Interviewer: Our target is an Hpt domain-containing protein from the bacterium Jannaschia, possibly one domain of a longer chain. Hpt domains typically relay phosphate groups in bacterial signalling.
Target sequence: MIDRSRIEELQQEIGTDDLSFIVSVYLDEARTTLDQMAQGLSAEDYARAAHFLRSGALNIGLSGIAVLAAQMVSEIAANLYIAQPISAVRLGEVLDQTMAELEAISAVA
Starting binder, 65 residues: SDEDLRAMQEFFLKMIRGAIKERRKMKKESKENGEDDDEARKFLIEIAKKAWKIVYEFDIAYENQ

Structure prediction before any mutation:
Amino acid sequence: MIDRSRIEELQQEIGTDDLSFIVSVYLDEARTTLDQMAQGLSAEDYARAAHFLRSGALNIGLSGIAVLAAQMVSEIAANLYIAQPISAVRLGEVLDQTMAELEAISAVA
Amino acid sequence: SDEDLRAMQEFFLKMIRGAIKERRKMKKESKENGEDDDEARKFLIEIAKKAWKIVYEFDIAYENQ
């Protein structure tokens, strides 16, 4: 779920404590996005959510989230998006696993 | 697009480093005034949210290239 090389690079560049704050802010925003998806989003807002998740995940090295967000973008492009929270349920699982892996390497408190 | 990803990562680091420096300054001022660190934490959170929005705009602009 994580790219350890990218996370270690960030830890060296900005320090573990500050990285932990930045990652926690992203994950909080991602969890809020998940809640909004579960309630139902327009195709436009779902695409915005997918792009938000993808961009942050690529920048931090959260590979699991990045892959899932790319699938969300693909669903929009293929017009497969429906008012179903299947991607939201999977995103919740990926977020939980990502947090566990980050905690295991002390990248978050 | 590999070069685009690295450019976006460098821009993100510049934004976050600026916010971290300001948070450290606010944290020092809070301690000197006997205040909580809460204002510095809120500032970093708000700047981080703005940085994520800017990175999101870059992602949209470069996705189709």
How does this design sit on the target?

Designer: It lays two helices against a helical surface. On helix 1, the binder's Leu5, Gln9 and Phe12 sit near target Leu58 and Asn59, Ile16 packs against target Ile14 and Ile22, and Arg17, Arg23 and Arg24 pair with target Glu13 and Asp18. On helix 2, Arg41, Leu44, Ile45 and Trp52 cover target Phe21, Ile22, Val25 and Tyr26. Further along, Tyr56 and Asp59 reach target Arg48, His51 and Arg54. All of this, structures and outcomes alike, is computed, and no experiment has checked it. The starting design is our first reference.

Interviewer: Trial 1 changes four helix 1 residues. If we introduced M8G, Q9N, R17M and R23I, should we expect the binder to improve?

Designer: No, a decline is predicted, so the reference stays. The variant gives no settled pose, so there are no new contacts to compare. In the reference, Gln9 bonds to the backbone of target Leu58, while Arg17 and Arg23 form salt bridges with target Glu13 and Asp18. Losing two positive charges opposite acids is a likely cost, but the four mutations can't be separated.

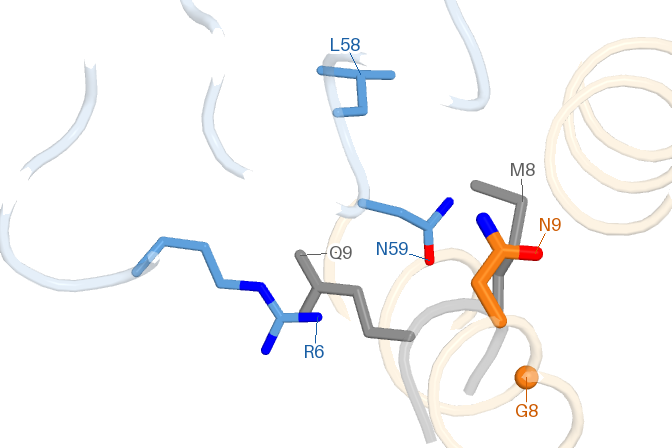
Close-up of Q9N and M8G laid onto the earlier design's pose, with the old side chains gray, the new ones orange, and target Arg6, Leu58 and Asn59 blue. Here and below, any dashes link polar atoms that lie close in one sampled model; a bond that most other predictions lack is treated as absent in the text.

Interviewer: Trial 2 is a single mutation on helix 2, one acid for another. Is it correct to say that the D59E variant outperforms the reference in binding the target?

Designer: Incorrect; it is predicted to underperform, and the reference stands. Asp59 hydrogen-bonds to target His51, forms a salt bridge with target Arg54 and packs on target Ser55. Glu59 has no reliable placement. Since the charge is unchanged, the longer side chain is the probable problem.

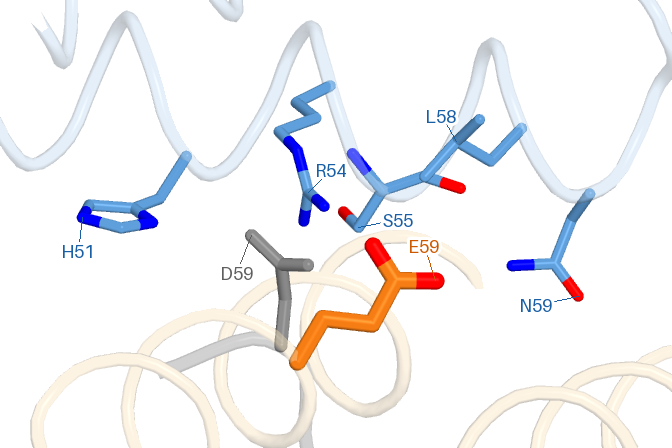
Close-up of D59E laid onto the earlier design's pose, near target His51, Arg54 and Ser55.

Interviewer: Trial 3 pairs M8I on helix 1 with D59S on helix 2. Is that variant worth pursuing for binding?

Designer: No, it is expected to bind worse, and the reference is kept. Met8 has only a marginal contact with target Asn59, whereas Asp59 holds His51 and Arg54. Serine is polar but uncharged, so it can't replace the salt bridge to Arg54, which may explain the drop. The pose is unresolved, and M8I could contribute too.

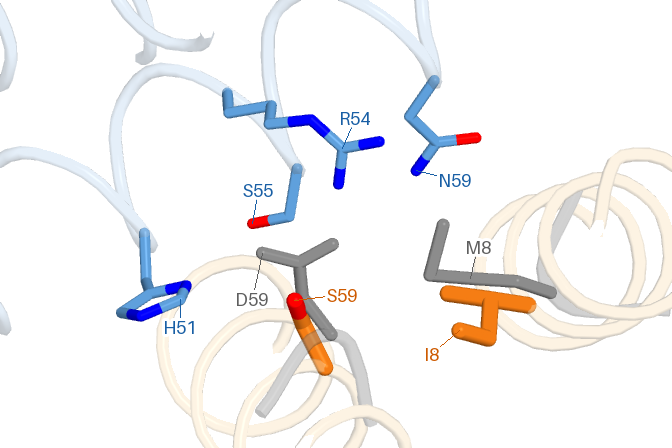
Close-up of D59S and M8I, with target His51, Arg54, Ser55 and Asn59.

Interviewer: Trial 4 combines K49P and D59E, both on helix 2. Does the pair weaken the interaction between the binder and the target?

Designer: Yes, the interaction is predicted to weaken, and nothing is carried forward. Lys49 packs on target Val25 and Glu29 and pairs with Glu29's charge. Proline has no charge to offer and tends to disrupt helices, so it is a plausible culprit. D59E also fell short alone, and without a dependable pose the shares can't be divided.

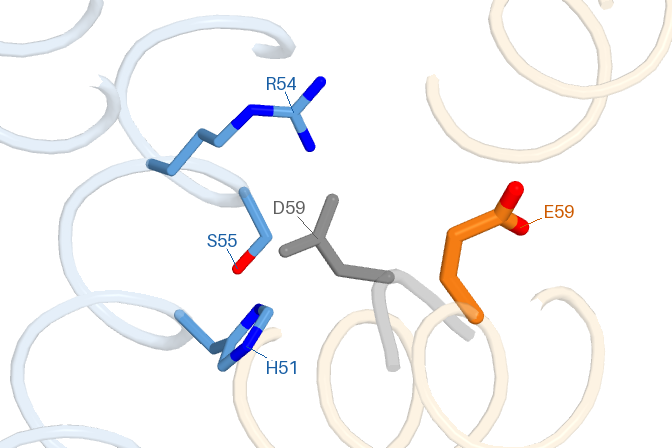
Close-up of D59E laid onto the earlier design's pose, beside target His51, Arg54 and Ser55.

Interviewer: Trial 5 swaps hydrophobic residues: F12W, I16V and I20Y on helix 1, and I60M on helix 2. If we introduced them, should we expect the binder to improve?

Designer: No, the model expects a decline, so the reference remains. Phe12 packs on target Asn59, Ile16 on Ile14 and Ile22, Ile20 on Ile14 and Asp18, and Ile60 on His51. The replacements yield no trustworthy pose. Tyr20 and Trp12 add bulk to surfaces already in contact, which may be hard to fit, but no single mutation can be blamed.

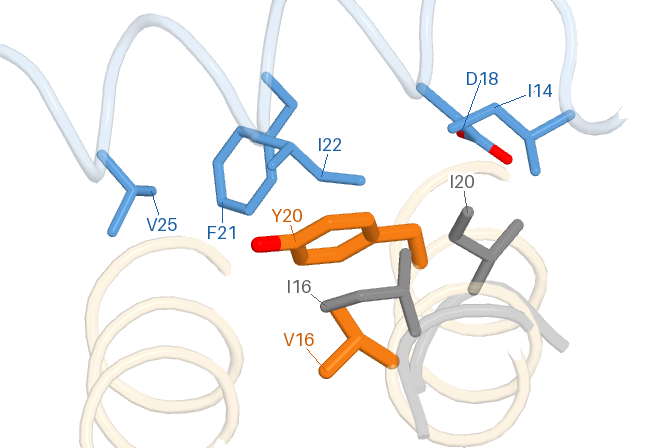
Close-up of I20Y and I16V, with target Ile14, Asp18, Phe21, Ile22 and Val25.

Interviewer: Trial 6 returns to position 20 on helix 1 with a smaller change. Is it correct to say that the I20V variant outperforms the reference?

Designer: Correct; it is predicted to outperform it, and I20V is carried forward in the new reference. Val20 still packs on target Ile14 and Asp18, as Ile20 did. Elsewhere, Gln9 gains a backbone hydrogen bond to target Arg6, while Lys49 loses its packing on Glu29. These contacts don't clearly account for the gain.

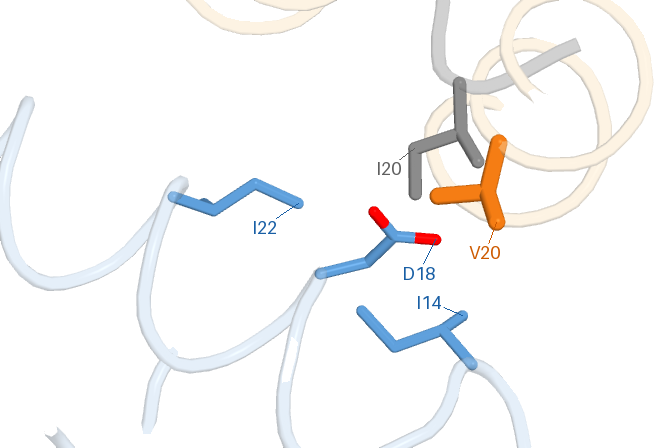
Close-up of I20V, with target Ile14, Asp18 and Ile22.

Interviewer: Trial 7 joins M8G on helix 1 to L44M on helix 2. Is this variant worth pursuing for binding?

Designer: No, weaker binding is predicted, and the reference holds. Met8 packs on target Asn59 and Leu44 on target Ile22. Glycine has no side chain to pack with, so some contact is probably lost there. The pose is too uncertain to show what Met44 does.

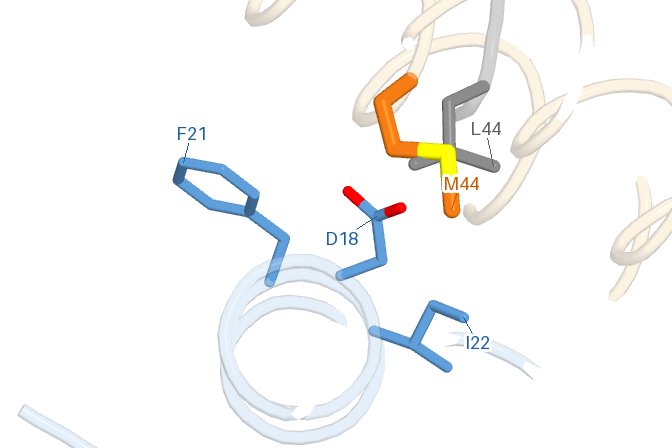
Close-up of L44M, with target Asp18, Phe21 and Ile22.

Interviewer: Trial 8 makes I16E, V20L and R24Q on helix 1, plus E63Q on helix 2. Does that weaken the interaction?

Designer: Yes, and by a large margin in the predictions, so the reference is unchanged. Ile16 packs on target Ile14 and Ile22, and Arg24 bonds to the backbone of Ile14. Putting a charged glutamate against two greasy isoleucines is the likeliest fault. Still, four mutations came together, and the variant has no firm pose.

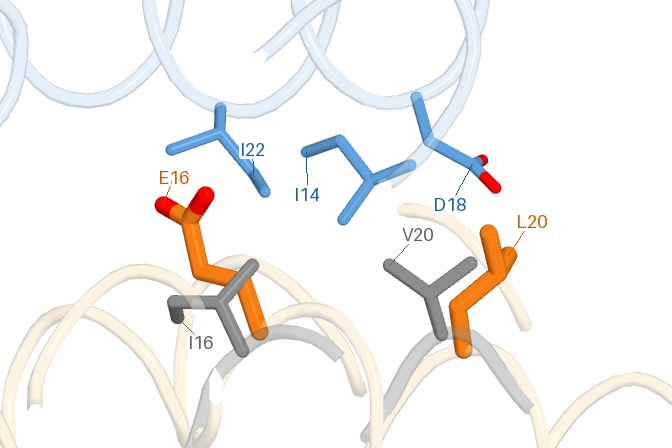
Close-up of V20L and I16E laid onto the earlier design's pose, with target Ile14, Asp18 and Ile22.

Interviewer: Trial 9 is gentler: E10D on helix 1, with V55I and E63D on helix 2. If we introduced these, should we expect the binder to improve?

Designer: No, no meaningful change is predicted, and the reference stays. Glu10 sits near target Glu9, an unfavorable pairing of like charges, and Asp10 makes no lasting contact. Ile55 keeps Ser55 but drops Asn59, while Asp63 still packs on His51. Such conservative swaps plausibly leave the balance where it was.

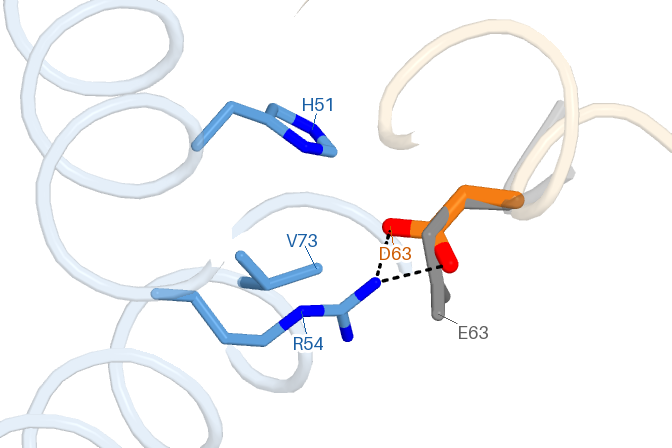
Close-up of E63D, with target His51, Arg54 and Val73.

Interviewer: Trial 10 reworks helix 2 with W52F, V55I and Y56A. Is it correct to say that this variant outperforms the reference?

Designer: Correct; it is predicted to be far better, and all three mutations are carried forward. Phe52 keeps Trp52's packing on target Ile22, Val25 and Tyr26 and adds Gly56 and Ile60. Ile55 still packs on Ser55 and Asn59. Ala56 gives up Arg48 and His51 but keeps target Phe52, and its backbone now bonds to Ser55. The smaller side chains may allow a closer fit, though the trial doesn't show which matters most.

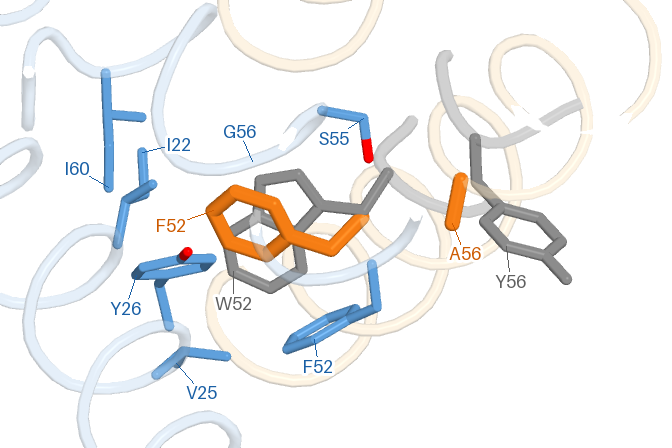
Close-up of W52F and Y56A, with target Ile22, Val25, Tyr26, Phe52, Ser55, Gly56 and Ile60.

Interviewer: Trial 11 puts aromatics on helix 2: R41Y, K49W and A56F. Is it worth pursuing for binding?

Designer: No, much worse binding is predicted, and the reference stands. Yet contacts increase at the mutated sites: Trp49 packs on target Val25, Glu29 and Phe52, and Phe56 on Arg48, His51 and Phe52. Meanwhile, Asp59 loses its packing on Arg54. The added bulk may cost more than its contacts repay, but the three mutations are inseparable.

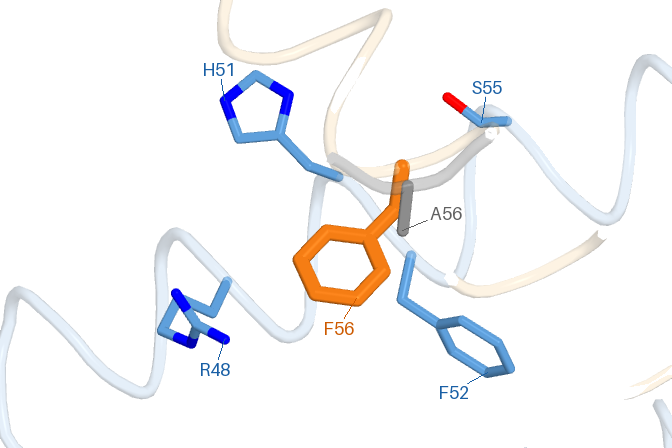
Close-up of A56F, with target Arg48, His51, Phe52 and Ser55.

Interviewer: Trial 12 trims helix 2 instead, with R41N and I45A. Does it weaken the interaction?

Designer: No, the interaction is predicted to tighten, and both mutations join the reference. Asn41 still packs on target Phe21, as Arg41 did. Ala45 shifts from Val25 to Phe21, and Lys49 regains packing on Glu29. Several contacts elsewhere disappear, including binder Phe52 on Val25, so the contact list doesn't explain the gain.

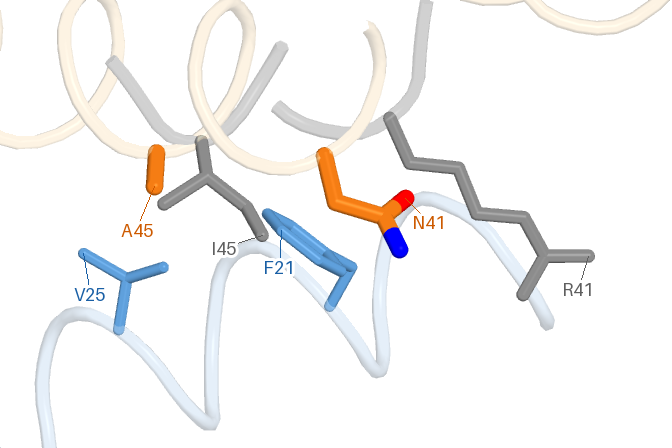
Close-up of I45A and R41N, with target Phe21 and Val25.

Interviewer: Trial 13 is one mutation in the middle of helix 2. If we introduced L44Y, should we expect the binder to improve?

Designer: No, a large decline is predicted, so Leu44 stays. Tyr44 keeps Leu44's packing on target Phe21 and Ile22 and even adds a hydrogen bond to Asp18. Lys49 also gains a salt bridge with Glu29, but Arg23 stops packing on Phe21. The bulkier, more polar side chain probably suits this greasy spot poorly, despite its extra bond.

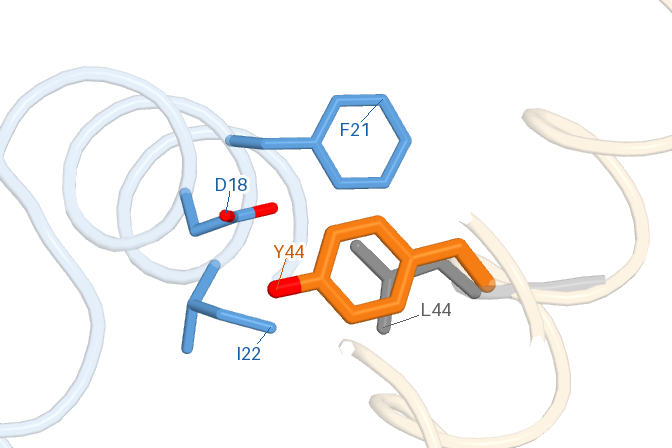
Close-up of L44Y, with target Asp18, Phe21 and Ile22.

Interviewer: Trial 14 brings M8E on helix 1, with L44V and K49L on helix 2. Is it correct to say that this variant outperforms the reference?

Designer: Incorrect; it is predicted to underperform, and the reference is kept. Glu8 bonds to target Asn59, and Arg23 and Lys27 gain salt bridges with Asp17. Against that, Val44 loses Ile22, Leu49 loses Val25, and Gln9 loses its hold on Arg6 and Leu58. Valine's shorter side chain may be part of the problem, but the mutations came as a set.

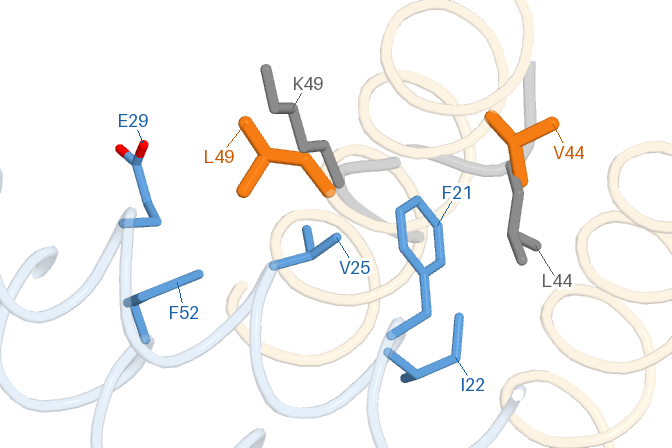
Close-up of K49L and L44V, with target Phe21, Ile22, Val25, Glu29 and Phe52.

Interviewer: Trial 15 spreads out: L5D and Q9F on helix 1, D36T in the loop, and E63A on helix 2. Is it worth pursuing for binding?

Designer: Yes, better binding is predicted, and all four are carried forward. Gln9 packed on target Arg6 and bonded to Leu58's backbone; Phe9 packs on Arg6, Glu9, Leu10 and Asn59. That broader packing may drive the gain. Asp5 and Ala63 touch the target only lightly, and position 36 makes no lasting contact before or after. Their shares remain unknown.

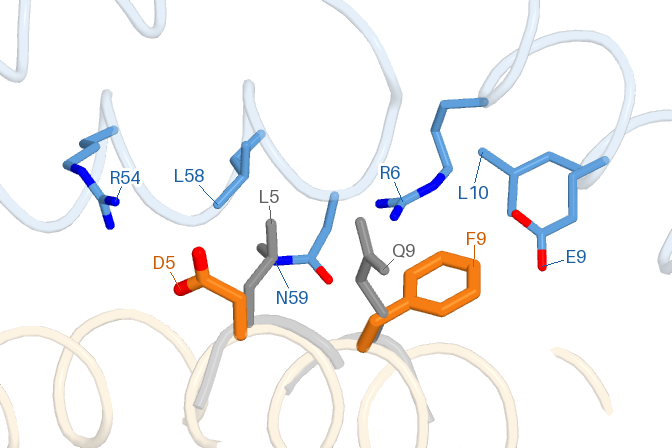
Close-up of Q9F and L5D, with target Arg6, Glu9, Leu10, Arg54, Leu58 and Asn59.

Interviewer: Trial 16 changes that phenylalanine again, with F9N on helix 1 and L44M on helix 2. Does this weaken the interaction?

Designer: Yes, weaker binding is predicted, and the reference keeps Phe9 and Leu44. Asn9 hydrogen-bonds to target Arg6 but loses the packing on Glu9, Leu10 and Asn59. Met44 still packs on Phe21 and Ile22. The lost aromatic bulk at position 9 is the likelier cause, though L44M can't be cleared.

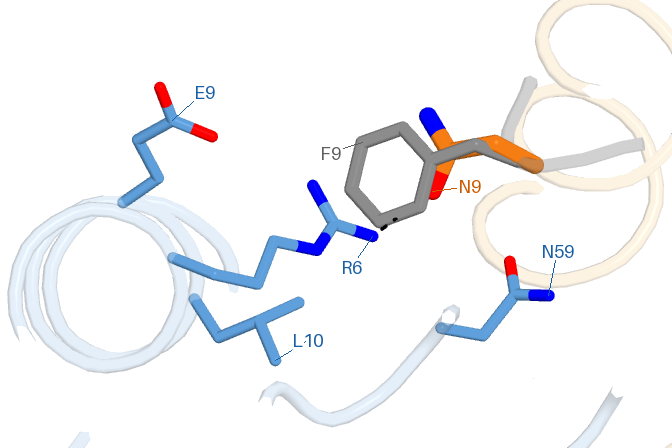
Close-up of F9N, with target Arg6, Glu9, Leu10 and Asn59.

Interviewer: Trial 17 places a positive charge on helix 2. If we introduced A56K, should we expect the binder to improve?

Designer: No, no meaningful change is expected, and Ala56 stays. Lys56 keeps the packing on target Phe52 and the backbone bond to Ser55, and adds His51. It also sits near positively charged Arg48, and that repulsion may offset the extra contact.

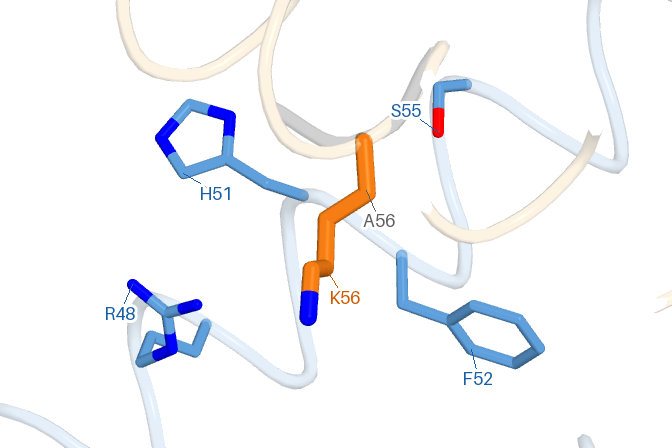
Close-up of A56K, with target Arg48, His51, Phe52 and Ser55.

Interviewer: Trial 18 pairs A45F with K49H, both on helix 2. Is it correct to say that this variant outperforms the reference?

Designer: Incorrect; predicted performance is on par, so the reference is unchanged. Phe45 keeps target Phe21 and adds Val25, while His49 makes only glancing contact with Val25 and Glu29. Gained packing at one site may be balancing weaker contact at the other.

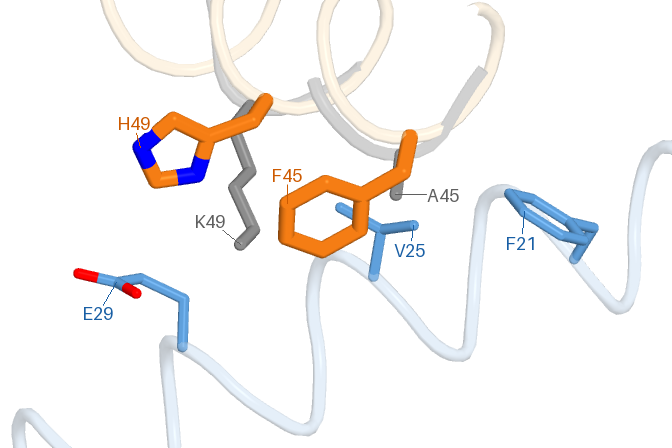
Close-up of A45F and K49H, with target Phe21, Val25 and Glu29.

Interviewer: Trial 19 combines F52Y and D59T on helix 2. Is it worth pursuing for binding?

Designer: No, worse binding is predicted, and neither mutation is kept. Tyr52 bonds to the backbone of target Ile22 and retains most of Phe52's packing. Thr59 still packs on His51 but loses the hydrogen bond there and the salt bridge with Arg54. That lost charge is the likelier reason, though F52Y may contribute.

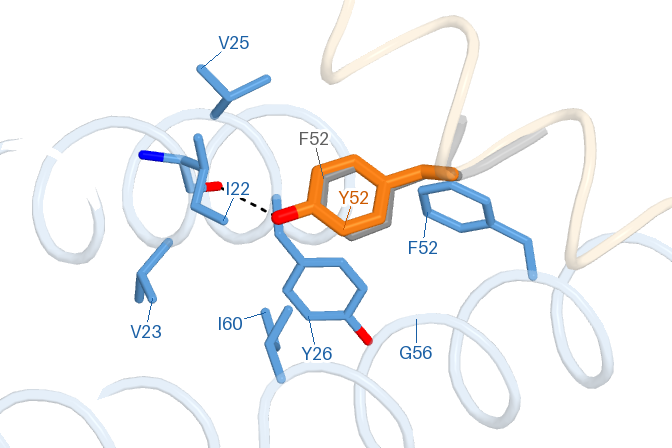
Close-up of F52Y, with target Ile22, Val23, Val25, Tyr26, Phe52, Gly56 and Ile60.

Interviewer: So which design comes out best overall?

Designer: The reference set in trial 15, predicted to be far better than the start. It carries L5D, Q9F, I20V, D36T, R41N, I45A, W52F, V55I, Y56A and E63A.
Best design: SDEDDRAMFEFFLKMIRGAVKERRKMKKESKENGETDDEANKFLAEIAKKAFKIIAEFDIAYANQ

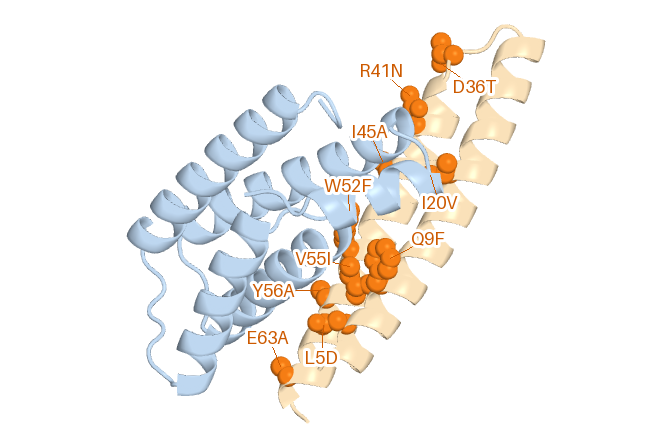
The whole complex, with the target pale blue, the binder pale orange, and the side chains that differ from the start shown as orange spheres.

Interviewer: What does this target want from a binder?

Designer: The predictions favor greasy side chains of the right size along the middle. Leu44 suits target Phe21 and Ile22: tyrosine alone was much worse, and the variants carrying methionine or valine also lost. Phenylalanine at 52 covers Ile22, Tyr26, Phe52, Gly56 and Ile60. Phenylalanine at 9 looks better than glutamine or asparagine, though always in combined trials. Keep Ile16 greasy, since the variants with valine or glutamate there fell short. At 20, valine beats isoleucine in a clean comparison.

Charge matters at the edges. Asp59 faces target His51 and Arg54, and glutamate, serine and threonine all accompanied losses, with glutamate tested alone. Arg17, Arg23 and Arg24 face target Glu13 and Asp18; variants that removed these charges did worse, but never in isolation.

Small residues appear sufficient at 45 and 56. Alanine arrived at both in winning combinations, lysine at 56 changed nothing, and phenylalanine at 56 came with a large loss. Position 63 seems tolerant. Above all, avoid counting contacts as proof: several variants gained hydrogen bonds or packing and were still predicted to bind worse.